# Swapping residues in a minibinder against a DUF2175 protein

The target was a DUF2175 domain-containing protein from Thermoproteaceae.

Target sequence: MSRKIWKCYRCGEEVVEGMKFTFTKQGPIHWECFRAEVRDRFNGSIPEDVNIMLELLDYLADGIVKIKELETRASSDELRQVLMARRKIIEGEMAKLMSELNKVLYGSA

Starting binder: GYEPSPEEEEDLADIIKVAREIVRDNGGEVSERDIRIMREEYAEIAEHYPPQIINMAAPIMLFALMVLNQ

Folding the sequences together gives this model.
């Protein structure tokens, strides 16, 4: 069975199951590679506003992983639906924050 | 073709809704043609990265960027 595999444009390695990653205009990128690219873009001196956005994104990503684990443990369909609804809302907010971050990164250049 | 589950259809609808919001916030507009493309792309994504495994923020960003970069 063949799997479609995205490759991180910074390190060239696969984006594998369970890894944190995102998209930019350049394509798929591992979360840690993205953080390194941001650091490089600002010559190692990341503006505080950018660092705050990255910290929030990292927190949301970890929370989403945790909620997915809780979904698998829930025995009640009602509870599972509540967890899924909250997770989807958080995933949407993560994408919106990522969009704001992209504007900061491209607008500064 | 591929027959998405009710859950996959609901996920796609949620993904498109947020992608549309992002596109509008950035001065763009999502057409019916864009939605058809997103649906086709999502079927391939869901086959290899099912919703239980991937964070939906990734396909949301992919779709928003696809429209905004046209």

All structures and binding effects described here came from a structure prediction model, not from laboratory measurements.

## 1. Positions 22 and 56

The starting binder was the first template, the best design so far. It received I to L at position 22, in helix 1 against target A95 and K96, and M to P at position 56, in helix 3 against target K88 and E91.

Predicted binding was sharply reduced, with no reliable placement of the binder. Proline lacks an amide hydrogen and may have broken the backbone hydrogen bond from binder M56 to target E91, though neither swap was tested alone.

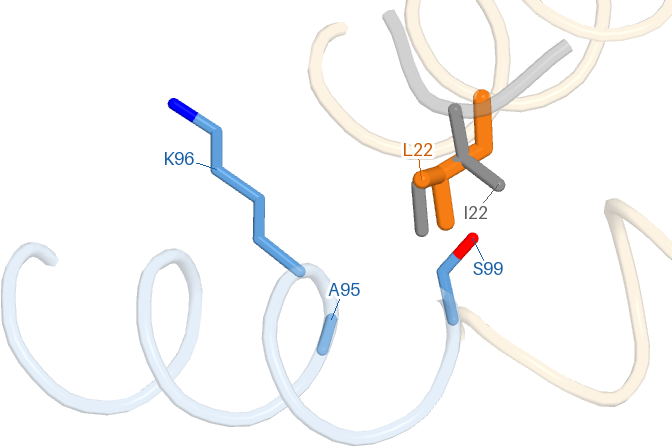
I to L at position 22 beside target A95, K96 and S99, with the old side chain gray, the new one orange and target residues blue. Dashes in these pictures mark polar contacts in a single prediction; only those that persist from model to model count as bonds in the text.

## 2. Positions 52 and 58

This design paired Q to E at position 52, a loop site grazing target K68, with A to L at position 58, where helix 3 met target F21 and F23.

It came out far behind in the prediction and had no dependable pose. Leucine may have been too bulky to fit against those aromatic rings.

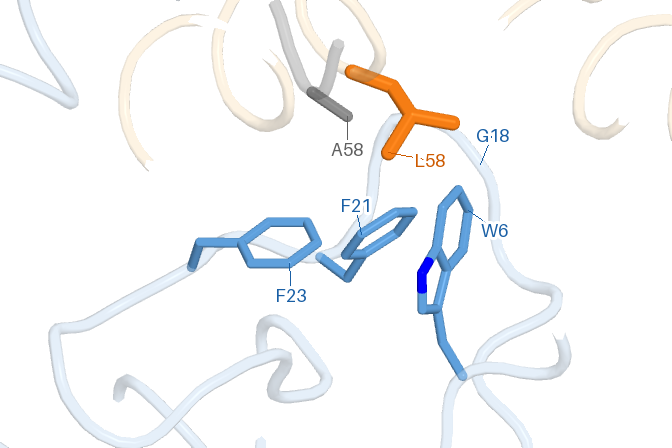
A to L at position 58, near target W6, F21 and F23.

## 3. Positions 11, 21, 41 and 61

D to V at position 11 and E to I at position 21 replaced the salt-bridge partners of target K88 and K96. Alongside came E to R at position 41, near target K4, and M to Q at position 61, which lay against target A95, M98 and S99.

The modelled interface deteriorated severely, leaving the pose uncertain. Removing acids that faced lysines while making a hydrophobic contact polar plausibly cost both attraction and packing.

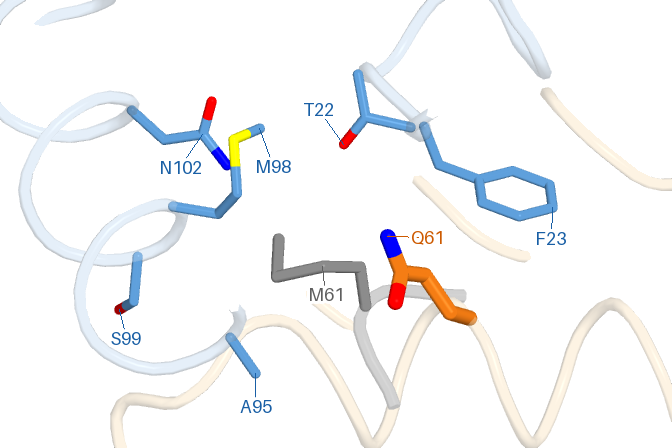
M to Q at position 61, near target A95, M98 and S99.

## 4. Positions 18, 41, 44 and 54

V to T at position 18 altered a contact with target G92 and K96. E to D at position 41 and E to Q at position 44 both lay near target K4. I to L at position 54 changed a loop residue whose backbone hydrogen-bonded to target K68.

The set was predicted to be strongly deleterious. No trustworthy contacts emerged to explain why such conservative swaps cost so much.

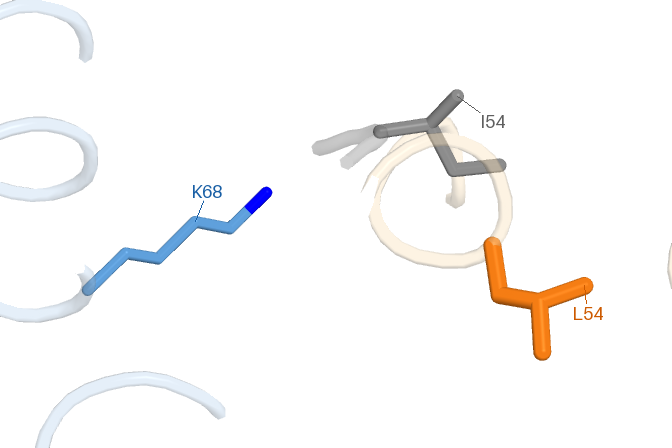
I to L at position 54 beside target K68, with the variant laid onto the template's pose.

## 5. Positions 48 and 57

The swaps were H to N at position 48, where helix 2 touched target K4, and A to V at position 57, nestled against target M94 and A95.

They were predicted to impair binding greatly, and the binder's position was unresolved. Branched valine may have crowded the target helix.

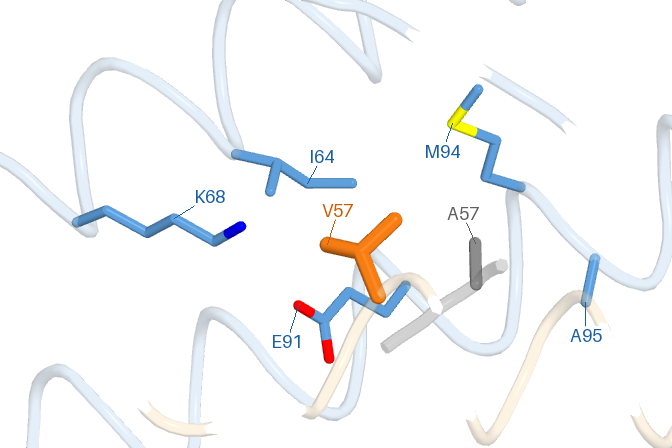
A to V at position 57, near target E91, M94 and A95.

## 6. Positions 49, 53, 59 and 65

Y to F at position 49 removed a hydroxyl from a loop residue hydrogen-bonded to the backbone of target W6 and V15. I to L at position 53 reshaped a contact with target E17. Helix 3 took P to V at position 59, which had no steady partner, and L to N at position 65, against target F23 and T24.

Predicted binding was improved, and this became the template. Binder F49 still rested on target W6 and binder L53 on target E17, while V59 and N65 only brushed the target. Binder N55 left target I64 and hydrogen-bonded to the backbone of target F21, and binder A57 gained a backbone hydrogen bond to target E91. Removing proline may have let helix 3 seat better, but no swap was isolated.

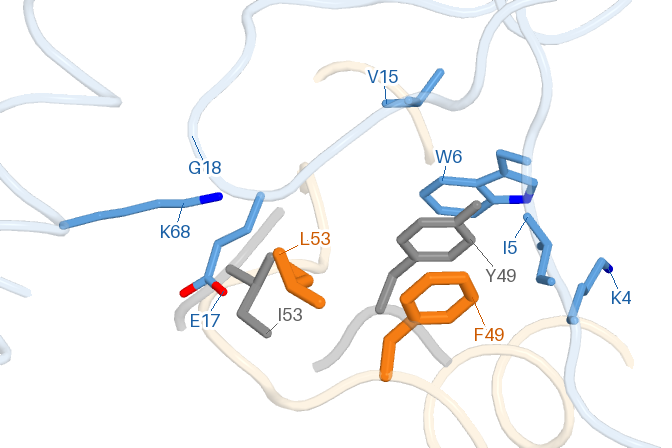
Y to F at position 49 and I to L at position 53, near target W6, V15 and E17.

## 7. Positions 26, 48, 53 and 59

N to Q at position 26 lengthened the hydrogen-bond partner of target S99, and H to R at position 48 changed a contact with target S2 and K4. L to F at position 53 faced target E17, and V to A at position 59 bordered target F23.

The design came out behind in the prediction. Binder Q26 kept its hydrogen bond and binder R48 formed a salt bridge with target E14, but binder N55 lost its hydrogen bond to target F21. That loss perhaps outweighed the new charge pair.

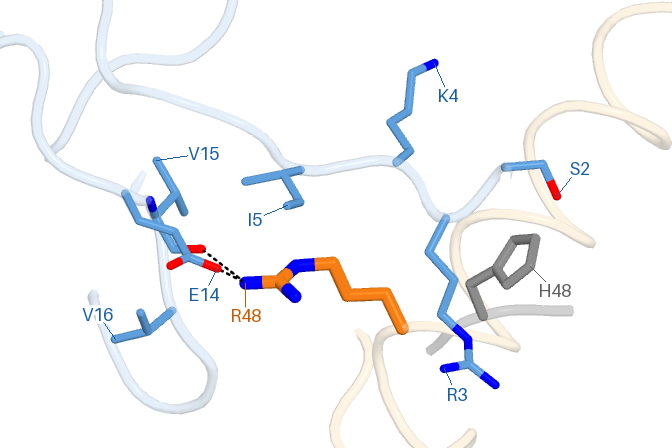
H to R at position 48, near target S2, K4 and E14.

## 8. Positions 26 and 58

N to T at position 26, the partner of target S99, accompanied A to V at position 58, against target F21, T22 and F23.

Predicted binding was greatly reduced. Binder T26 touched target K103 instead of S99. Binder V58 still met both rings, but binder N55 lost target F21 and binder E44 lost its salt bridge with target K4. As in design 2, extra bulk at 58 may have wedged the surfaces apart.

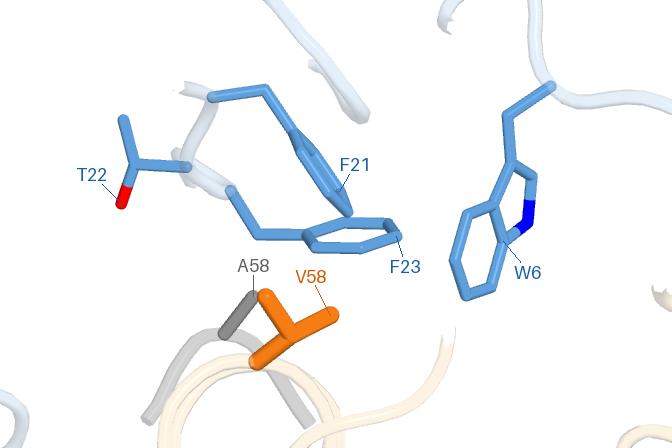
A to V at position 58, near target F21, T22 and F23.

## 9. Positions 7, 44, 55 and 68

E to R at position 44 reversed the charge paired with target K4, and N to Q at position 55 extended the partner of target F21. E to R at position 7 and L to W at position 68 altered glancing contacts with target M84 and A109, respectively.

The modelled interface deteriorated markedly. Binder R44 put positive charge beside target K4, and binder Q55 hydrogen-bonded to the backbone of target M19 instead of F21. Repulsion and the shifted bond were both likely contributors.

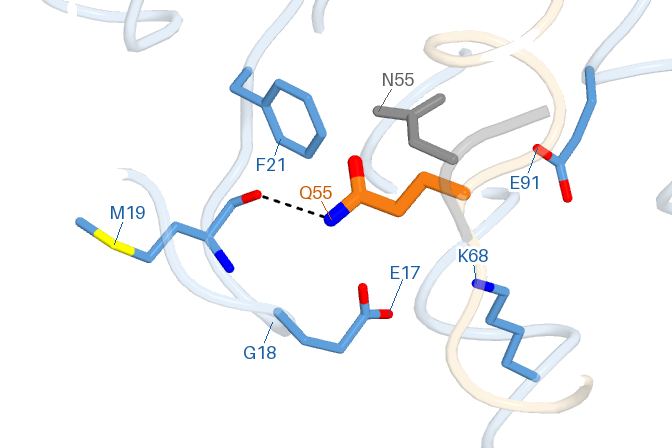
N to Q at position 55, near target M19 and F21.

## 10. Positions 3 and 4

E to P at position 3 and P to L at position 4 changed the binder's N-terminal loop, where neither residue steadily touched the target.

The pair was predicted to be beneficial and joined the template. Neither new residue made steady contact, while target K4 now met binder I45 rather than H48. These contacts did not explain the gain.

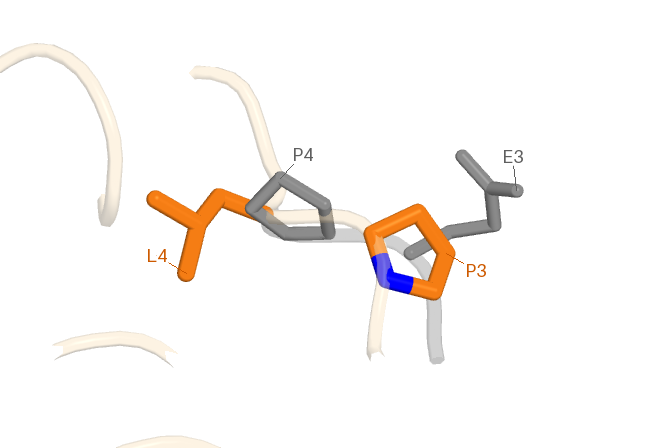
E to P at position 3 and P to L at position 4, with no target residue close enough to draw.

## 11. Positions 18, 22, 45 and 69

V to Y at position 18 and I to L at position 22 faced the target helix around K96. I to E at position 45 replaced a contact with target K4 and W6, and N to W at position 69 one with target K25.

This design fell far behind in the prediction, without a credible docking arrangement. Tyrosine may have been too large opposite target G92, and glutamate too polar for target W6.

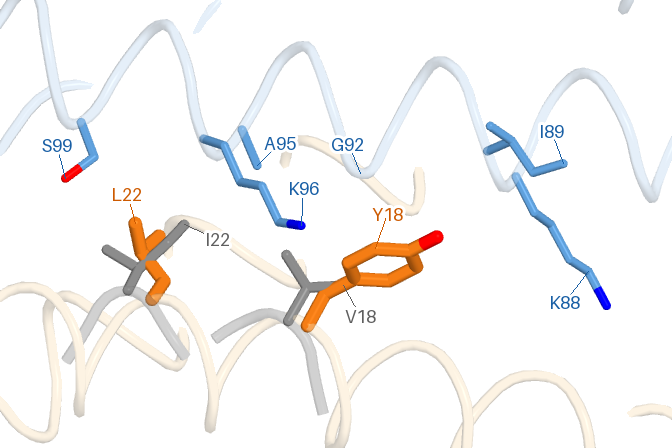
I to L at position 22 and V to Y at position 18, near target G92, A95 and K96.

## 12. Positions 55, 56, 60 and 61

N to Q at position 55 changed the link to target E17 and F21. Helix 3 received M to N at position 56, I to G at position 60 and M to E at position 61, which together had covered target K88, E91, A95 and M98.

The swaps were predicted to impair binding severely, and no pose could be trusted. Stripping so much hydrophobic surface probably undermined the centre of the interface.

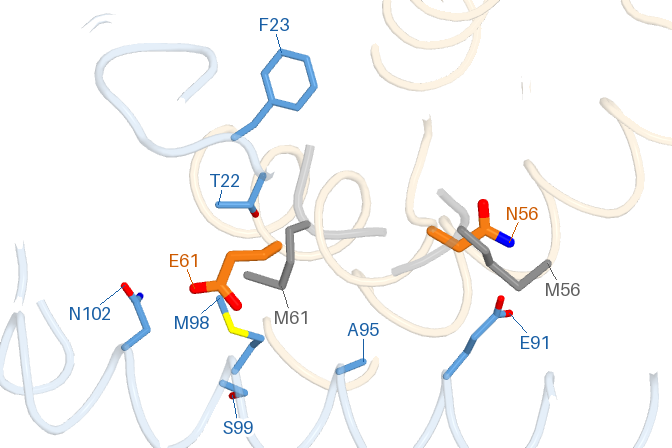
M to E at position 61 and M to N at position 56, near target E91, A95 and M98.

## 13. Positions 53 and 62

L to D at position 53, lightly touching target E17, G18 and K68, came with L to T at position 62, resting on target F23.

Predicted binding was much reduced. Binder D53 sat near the similarly negative target E17, and binder T62 scarcely reached target F23, suggesting both repulsion and lost packing.

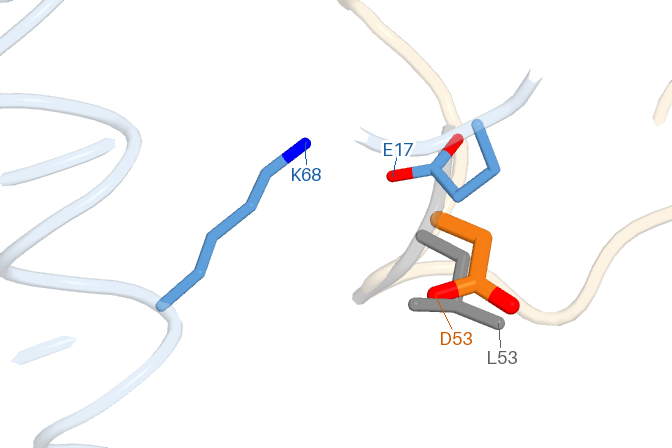
L to D at position 53, near target E17 and K68.

## 14. Positions 11 and 54

The swaps were D to A at position 11, the salt-bridge partner of target K88, and I to M at position 54, backbone-bonded to target K68.

They were predicted to be highly deleterious. Binder M54 kept the backbone bond, but binder A11 had no steady partner, and helix 1 lost some packing on target K96 and S99. The missing salt bridge was the likelier cause.

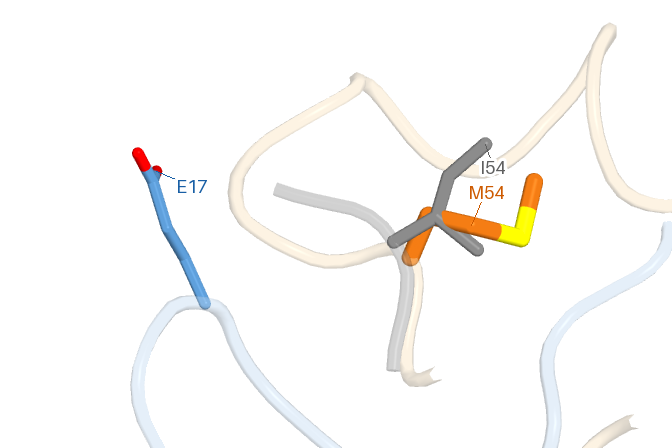
I to M at position 54, near target E17.

## 15. Positions 26 and 55

N to D at position 26 and N to L at position 55 replaced amides hydrogen-bonded to target S99 and the backbone of target F21, respectively.

The modelled interface deteriorated greatly. Binder D26 formed a salt bridge with target K103, while binder L55 touched target I64 instead of E17 and F21. Leucine's side chain cannot hydrogen-bond, which probably loosened the loop's hold.

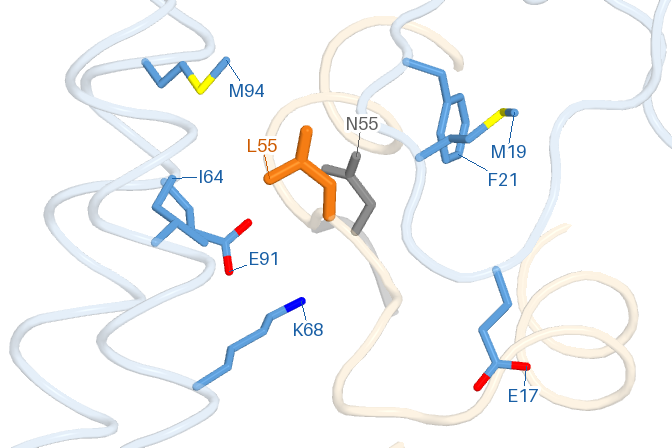
N to L at position 55, near target E17, F21 and I64.

## 16. Positions 22 and 62

I to F at position 22, against target A95, K96 and S99, was combined with L to Y at position 62, against target F23.

The design came out far behind in the prediction. Binder F22 retained only target S99, while binder Y62 still met target F23. The rings perhaps fitted less snugly than the aliphatic side chains.

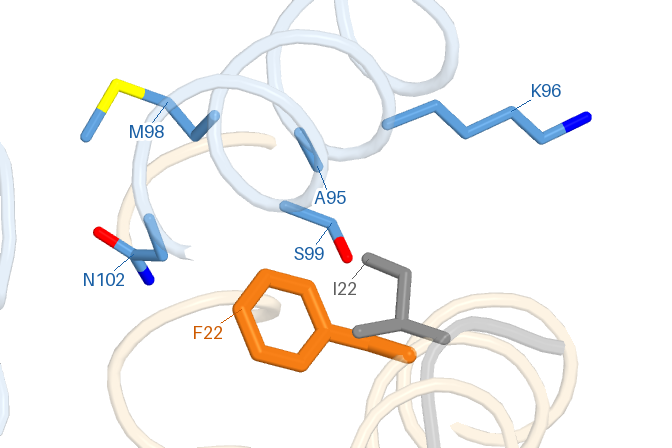
I to F at position 22, near target A95, K96 and S99.

## What this target wants from a binder

The best was design 10, which also carried the swaps of design 6. It came out far ahead of the start in the prediction, with a confidently modelled interface.

Final binder: GYPLSPEEEEDLADIIKVAREIVRDNGGEVSERDIRIMREEYAEIAEHFPPQLINMAAVIMLFANMVLNQ

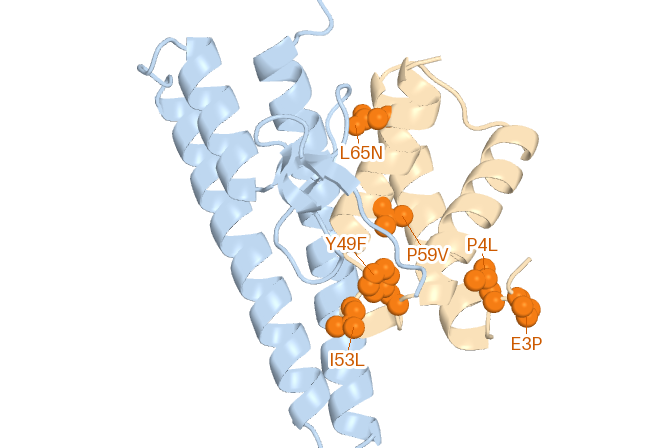
The final complex, with the target pale blue, the binder pale orange and side chains that differ from the start as orange spheres.

Because swaps always came in groups, preferences at single positions remain inferences. The predictions favored a hydrophobic helix 3, with binder M56, I60 and M61 along the target helix, binder L62 on target F23, and small alanines at 57 and 58. Binder V18, I22 and I45 supplied further aliphatic packing.

Around that core, they favored acids at binder positions 11, 21 and 44, facing target K88, K96 and K4, and asparagines at 26 and 55, reaching target S99 and the backbone of target F21. They disfavored extra bulk at binder positions 18, 22, 57 and 58, polar replacements in the hydrophobic core, and like charges beside target K4 or E17.